Designing a minibinder against human BTBD19

This site on BTB/POZ domain-containing protein 19 (BTBD19) posed a mixed chemical problem. A strand edge offered backbone hydrogen bonds, while the helices beside it interspersed greasy side chains with charged ones, and an 81-residue binder had to suit them all. Every structure and outcome here was computed, and none came from an assay.

The target sequence: MEPLGLVVHGKAEPFSAALRSLVNNPRYSDVCFVVGQERQEVFAHRCLLACRCNFFQRLLGTEPGPGVPSPVVLSTVPTEAFLAVLEFLYTNSVKLYRHSVLEVLTAAVEYGLEELRELCLQFVVKVLDVDLVCEALQVAVTFGLGQLQERCVAFIEAHSQEALRTRGFLELSAAALLPLLRSDKLCVDEAELVRAARSWARVGAAVLERPVAEVAAPVVKELRLALLAPAELSALEEQNRQEPLIPVEQIVEAWKCHALRRGDEARGAPCRRRRGTLPREHHRFLDLSFK

The starting binder: SKIVFIRIYAWRHSPERIIRYAWEEAREYAEEGYEVWIFIYGGTEEELRRILEALKELLEKLGFKVRIEIKDGTIWIEAKE

Computed backbone of the complex, before any changes:
Amino acid sequence: MEPLGLVVHGKAEPFSAALRSLVNNPRYSDVCFVVGQERQEVFAHRCLLACRCNFFQRLLGTEPGPGVPSPVVLSTVPTEAFLAVLEFLYTNSVKLYRHSVLEVLTAAVEYGLEELRELCLQFVVKVLDVDLVCEALQVAVTFGLGQLQERCVAFIEAHSQEALRTRGFLELSAAALLPLLRSDKLCVDEAELVRAARSWARVGAAVLERPVAEVAAPVVKELRLALLAPAELSALEEQNRQEPLIPVEQIVEAWKCHALRRGDEARGAPCRRRRGTLPREHHRFLDLSFK
Amino acid sequence: SKIVFIRIYAWRHSPERIIRYAWEEAREYAEEGYEVWIFIYGGTEEELRRILEALKELLEKLGFKVRIEIKDGTIWIEAKE
């Protein structure tokens, strides 16, 4: 008969607390990270990093150099986010905070930490608010996080006017802005959306050192100009002369929809009213079939 | 060996600033014996190709071996001793 054996377990909390005491502790450390813009030193232990993370296994190589710990510079990750990653790697647990979770999520994606990524995603969804949602959307688009992207878009659709006024909105990439402008569910009048797009393009123009029209080119076709009142469209033309945003052809097509009452030509996406908005008098021709 | 990890978000900087920053950082760290890992996120495929072509040309003039991977919008540049 083979001898019987039983797996027994010690208490998890004291074990975890012992490992947590090694986070950023020079004692027994054999690698030093220089983290963030302030170049803060963070001490770590290669054995824990390499066994828990294939990215660090590859990054740190097979052996430490002789003498002092080898420096590893992480120029853009915030120290708080990096320490959270280390705590997770050492203890299999970490406290997440709203102010840092998007950076922890970014690091989890970069380091291939699938479980930490999923935990961060769950936390982001729980703490989403108007001031966080656009930054979360940008992270989702940047790293292809489809579920987070859908949740962020849905949140913005429910809080459209507030969300469009945030700094996070102005800092979106064109790729992150496109899903919003394509949405039929935005609760924003199209005139307000055009103004928001111009504000967005101005910030992008300053950041990218390019003309407003070039920054806006990838997204302006999603603006539904036929929904503008004639006075609003005329004001847009005046603004466009002084600061070009929208190609003249697109403005001309909007005027054609008004002048010719060509609902069938305008039945594509550019003339559909956003579902969260109230109908206006000048929308009446958009509902008619021309026979 | 020494390693530097640099992350750049393409929608936050002009391509010209990205190229200059990445080149200057890669040169300085490689001259100090660092292996340089640069990750560039975002940007269109055309923008990334333009950045990669410029960085490859500049780094090859300095004798660095350049490895370029585009599949995930991630750029890997390995400095050669």
């Amino acid at each position: 008969m083979e001898p019987l054996g039983l797996v027994v377990h010690g208490k998890a909390e004291p074990f975890s607390a012992a490992l947590r005491s090694l986070v950023n502790n020079p004692r027994y450390s054999d690698v030093c990270f220089v983290v963030g813009q302030e170049r803060q030193e963070v001490f770590a232990h290669r054995c824990l990093l390499a066994c828990r993370c294939n990215f660090f296994q590859r990054l740190l190589g097979t052996e430490p150099g002789p003498g002092v710990p080898s420096p590893v510079v992480l120029s853009t990750v915030p120290t708080e986010a990096f320490l959270a990653v280390l705590e997770f790697l050492y203890t299999n647990s970490v406290k997440l905070y709203r102010h840092s979770v998007l950076e922890v999520l970014t690091a989890a994606v970069e380091y291939g930490l699938e479980e930490l990524r999923e935990l961060c995603l769950q936390f982001v969804v729980k703490v989403l608010d108007v001031d966080l949602v656009c930054e979360a959307l940008q992270v989702a688009v940047t790293f292809g996080l489809g579920q987070l992207q859908e949740r962020c878009v849905a949140f913005i659709e429910a809080h459209s006017q507030e969300a469009l006024r945030t700094r996070g909105f102005l800092e979106l990439s064109a790729a992150a802005l496109l899903p919003l402008l394509r949405s039929d569910k935005l609760c924003v009048d199209e005139a307000e959306l055009v103004r928001a797009a111009r504000s967005w393009a101005r910030v992008g123009a300053a950041v990218l050192e390019r003309p407003v029209a070039e920054v806006a080119a990838p997204v302006v076709k999603e603006l539904r100009l036929a929904l503008l009142a004639p006075a609003e469209l005329s004001a847009l033309e005046e603004q466009n002369r002084q600061e070009p945003l929208i190609p003249v052809e697109q403005i001309v097509e909007a005027w054609k929809c008004h002048a010719l009452r060509r609902g069938d030509e305008a039945r594509g996406a550019p003339c559909r009213r956003r579902r969260g908005t109230l109908p206006r008098e000048h929308h009446r021709f958009l509902d008619l079939s021309f026979k | 060996s020494k390693i530097v990890f640099i992350r750049i978000y393409a929608w936050r900087h002009s391509p010209e600033r990205i190229i200059r920053y990445a080149w200057e950082e890669a040169r300085e760290y490689a001259e100090e014996g660092y292996e340089v890992w640069i990750f560039i996120y975002g940007g269109t495929e055309e923008e990334l190709r333009r950045i990669l072509e410029a960085l490859k040309e500049l780094l090859e003039k300095l004798g660095f071996k350049v490895r370029i991977e585009i599949k995930d919008g991630t750029i890997w540049i390995e400095a050669k001793e």

In the starting model, the binder's first strand paired with the target's backbone at Val73 and Ser75, while binder Trp11 and Tyr41 lay against the surface around target Thr142. Each variant was made from the best design so far, the parent sequence.

We begin with R7Y, which greatly diminished predicted binding. Arg7, on the binder's first strand, had rested against target Thr76 and formed salt bridges with Glu103 and Glu110. With tyrosine, the binder could not be placed reliably, plausibly because a neutral ring cannot answer those negative charges. The swap was dropped.

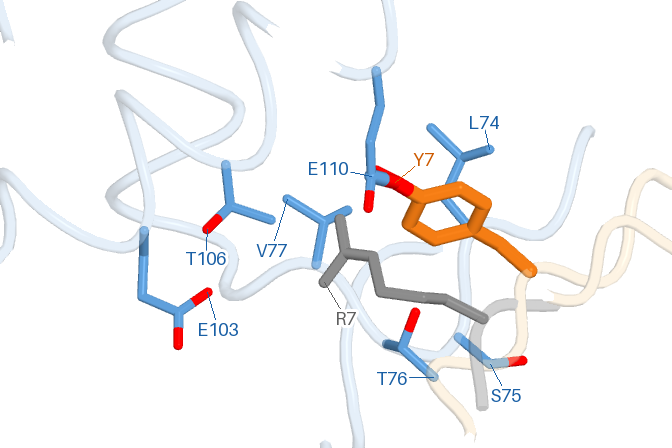
R7Y near target Thr76, Glu103 and Glu110, with the old side chain gray, the new one orange and target residues blue. Only one of the repeated predictions is pictured each time, with dashes for its possible hydrogen bonds; only those that persist from model to model count as bonds in the text.

The sequence containing F5L and Y9W was predicted to bind far more tightly. Both swaps lay on the first strand. Leu5 kept the backbone pairing and the contacts with target Phe55 and Leu74, and added Leu59. Where Tyr9 had only grazed target Thr106, the larger Trp9 covered Thr106, Thr142 and Phe143. Binder Trp37 and Phe39 also reached target Arg58 and Phe55, respectively. Burying more nonpolar surface probably helped, though neither swap was tested alone. This became the parent sequence.

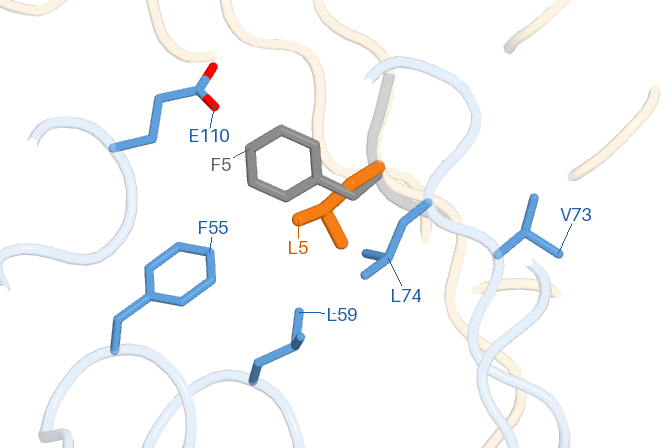
F5L among target Phe55, Leu59 and Leu74.

With E47Y, in the binder's second helix, the modelled hold was about the same. Neither side chain touched the target steadily. Binder Ser1 gained contacts with target Thr62 and Glu63, while the first strand lost backbone bonds to target Pro71 and Ser75. Glu47 stayed.

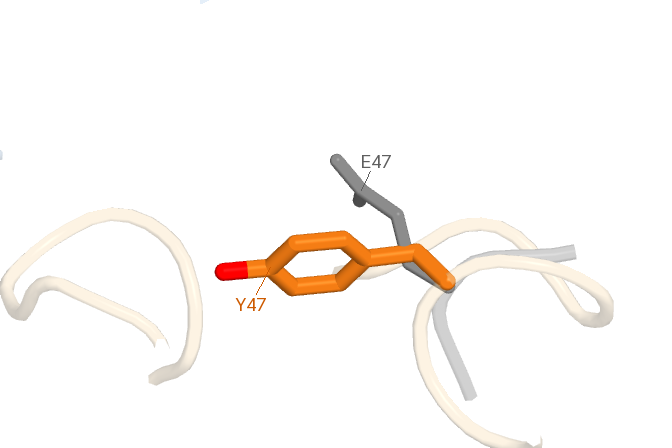
E47Y, with no target residue close enough to draw.

Owing to Y29I, in the first helix, the predicted complex weakened. Tyr29 had brushed target Arg39 and Val73, whereas isoleucine, lacking the reach and the hydroxyl, met only Val73. Elsewhere the binder lost contacts at target Pro71 and Leu59 but gained others at Ser70, Leu208 and Glu209, leaving the cause unclear. Tyr29 was retained.

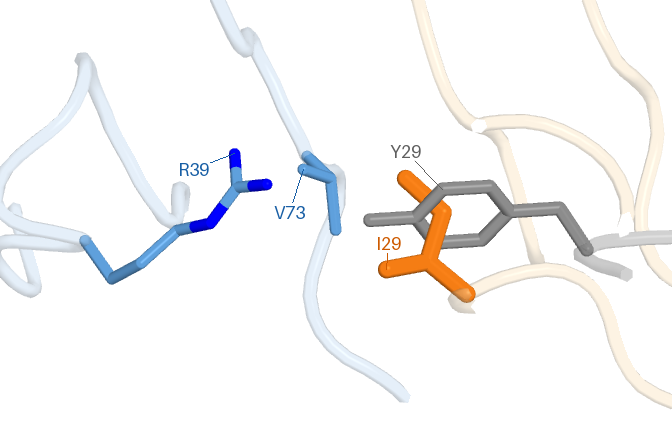
Y29I beside target Arg39 and Val73.

Our model estimated that the loop swap S14D diminished binding. Ser14 had skimmed target Leu208 and Arg210, and aspartate made a salt bridge with that arginine. However, binder Leu5 lost its hydrogen bonds to target Ser75, and binder Trp9 left target Thr106. The new charge pair apparently did not repay its costs, and the swap was discarded.

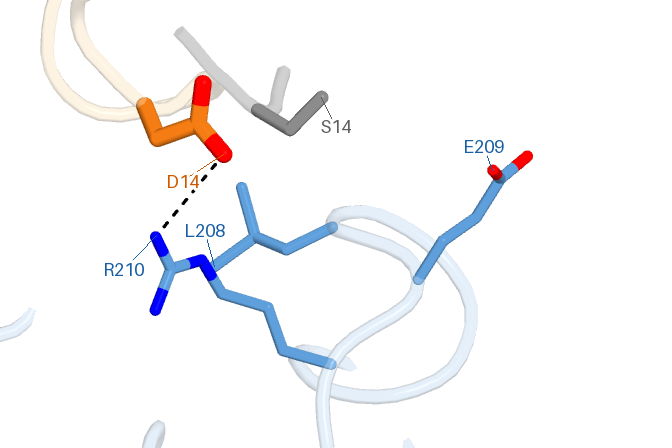
S14D near target Leu208, Glu209 and Arg210.

For the L52F variant, binding was expected to increase slightly over the parent sequence. Neither residue at this second-helix position made lasting contact with the target, so the contacts did not explain the gain. Phenylalanine may have improved the binder's own packing. It was carried forward.

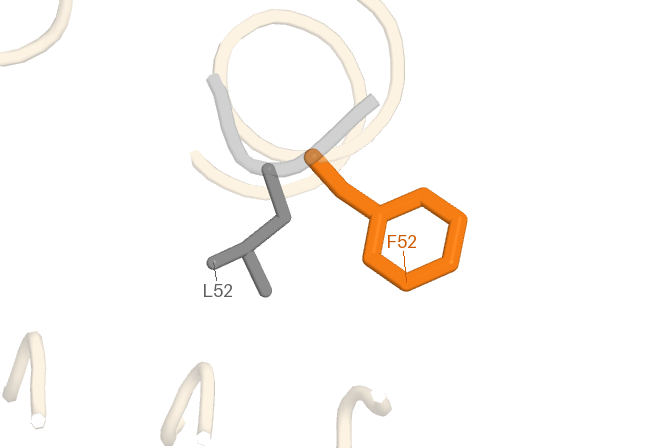
L52F, with the old binder laid onto the new pose and no target residue near enough to draw.

Next came I3W, W9H and W76M, which together sharply reduced predicted binding. Binder Ile3 had touched target Leu59 and paired with Pro71 and Val73, binder Trp9 had covered the patch around target Phe143, and Trp76, on the fourth strand, had grazed target Phe55. Afterward, no dependable pose emerged. The smaller, more polar histidine was a reasonable suspect, but was never isolated. None of these swaps was kept.

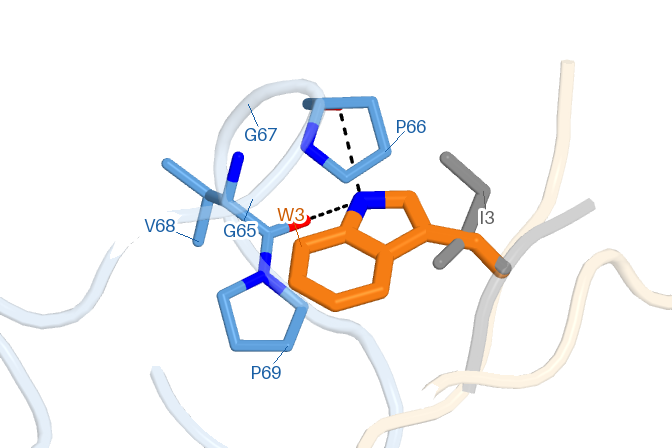
I3W, with the old binder laid onto the new pose, near target Gly65 through Pro69.

The sequence containing L5I, R7N and W11S bound far more loosely in the prediction. These swaps altered the first strand's contact with target Phe55 and Leu74, removed the charge facing target Glu110, and stripped away the loop's ring against target Gln138, Thr142 and Ser173. Any of them could explain why the binder found no convincing position. The parent sequence stood.

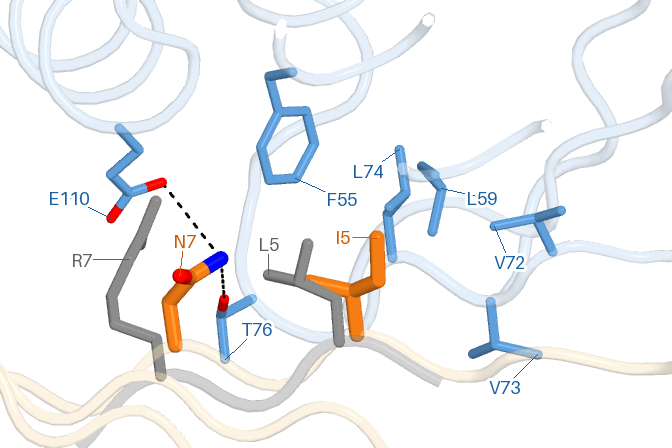
L5I and R7N near target Phe55, Leu74, Thr76 and Glu110.

The next change combined I3W, L5M, L62A, F64L and K80R, and the computed hold was tighter. Trp3 preserved isoleucine's contacts and added a hydrogen bond to the backbone of target Leu59, something an indole NH can offer and a hydrocarbon cannot. Flexible Met5 kept leucine's contacts. Binder positions 62, 64 and 80 had no steady target contact before or after. Elsewhere, binder Ser14 gained target Leu208, while contacts with target Arg58 and one with Phe55 disappeared. The new hydrogen bond may have contributed, but the credit belonged to the group, which entered the parent sequence.

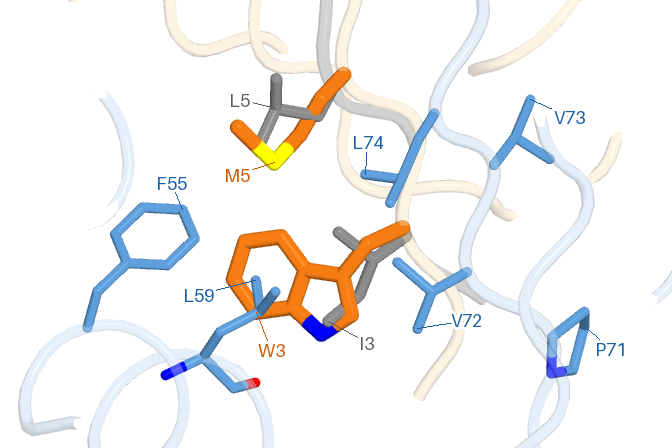
L5M and I3W beside target Phe55, Leu59 and Pro71 through Leu74.

With V4W, P15S and R17Y, the modelled complex weakened. On the first strand, Trp4 kept valine's contact with target Val73 and added Arg39. In the first helix, position 15 remained out of contact, while Tyr17 gave up arginine's salt bridge to target Glu209. Among other shifts, binder Trp3 and Tyr29 lost their side-chain hydrogen bonds. The added contacts seemingly did not cover these polar losses, and the variant was set aside.

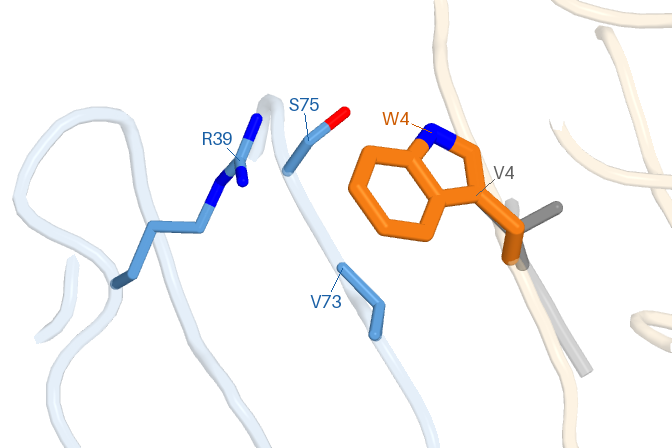
V4W near target Arg39, Val73 and Ser75.

Our model estimated that W3I, M5F and F39W left binding about unchanged. Ile3 lost the hydrogen bond to target Leu59, and Phe5 traded target Phe55 for Glu110. On the second strand, Trp39 reached both Phe55 and Glu110, where Phe39 had made no steady contact. Gains and losses may have cancelled, and the parent sequence remained.

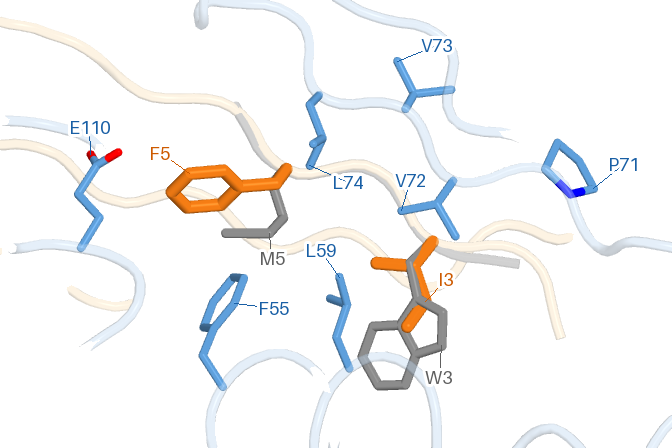
M5F and W3I near target Phe55, Leu59, Leu74 and Glu110.

For the variant with W3L, M5F and E47L, binding was expected to stay roughly level. Leu3 lacked tryptophan's hydrogen bond, but it and Phe5 both reached target Val72, and Phe5 added Leu59. Leu47 lost a salt bridge that Glu47 had by now formed with target Arg210, although binder Glu16 took over that pairing, perhaps compensating. These swaps were not adopted.

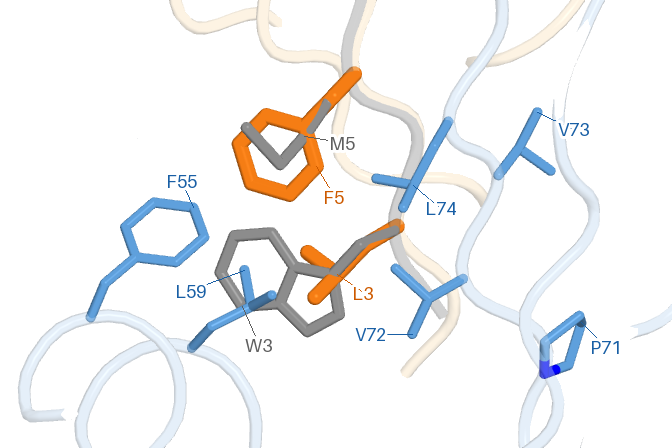
M5F and W3L among target Phe55, Leu59, Val72 and Leu74.

We turn to W3I, M5F and H13W, which diminished predicted binding. Ile3 again lacked the hydrogen bond to target Leu59, while Phe5 kept methionine's contacts and added target Glu110. In the loop, Trp13 merely skimmed target Val207 and Leu208, as histidine had, and binder Arg17 lost its bridge to target Glu209. The polar losses may have outweighed the extra packing. The parent sequence was kept.

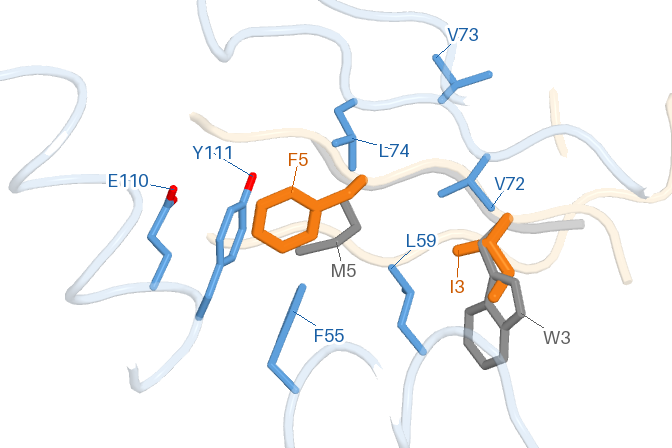
M5F and W3I near target Phe55, Leu59, Glu110 and Tyr111.

The sequence containing M5L and F39W probably bound more loosely, according to the model. Trp39 again reached target Phe55 and Glu110, but Leu5, while keeping the backbone pairing and target Leu74, lost methionine's contact with Phe55. Position 5 lost that contact in both Trp39 variants, suggesting competition for the same surface. This pair was left behind.

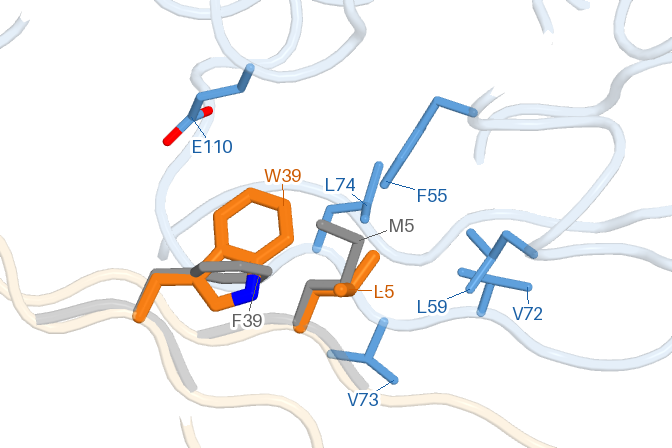
M5L and F39W around target Phe55, Leu74 and Glu110.

The best design overall carried I3W, F5M, Y9W, L52F, L62A, F64L and K80R relative to the start. It was predicted to bind far better, with a confidently modelled interface.

Its sequence: SKWVMIRIWAWRHSPERIIRYAWEEAREYAEEGYEVWIFIYGGTEEELRRIFEALKELLEKAGLKVRIEIKDGTIWIEARE

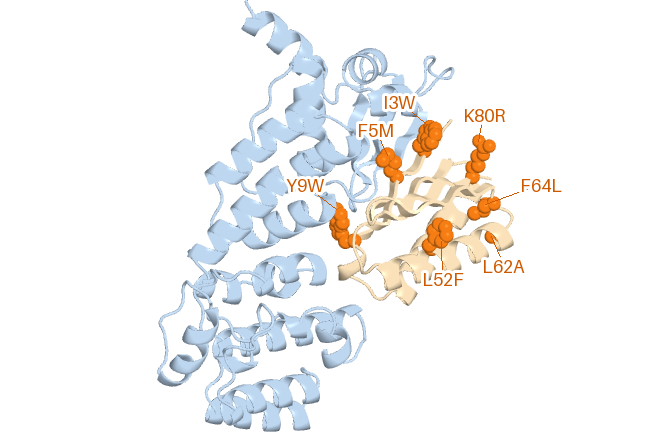
The final complex, with the target pale blue, the binder pale orange and side chains that differ from the start as orange spheres.

The predictions favored a binder whose first strand paired with target Pro71, Val73 and Ser75. Along that strand, they favored tryptophan at position 3 against target Leu59, a nonpolar side chain such as methionine at 5 against target Phe55 and Leu74, arginine at 7 for target Glu103 and Glu110, and a large aromatic at 9 over target Thr106 and Phe143. Binder Trp11 and Tyr41 extended the aromatic cover, while Tyr29, Arg17 and Glu47 supplied polar partners for target Arg39, Glu209 and Arg210.

The predictions argued against losing the binder's Arg7, and against isoleucine at 29 or aspartate at 14. Less certainly, since those swaps came in groups, they disfavored shrinking Trp9 or Trp11, replacing Arg17, or adding bulk at 4 or 13.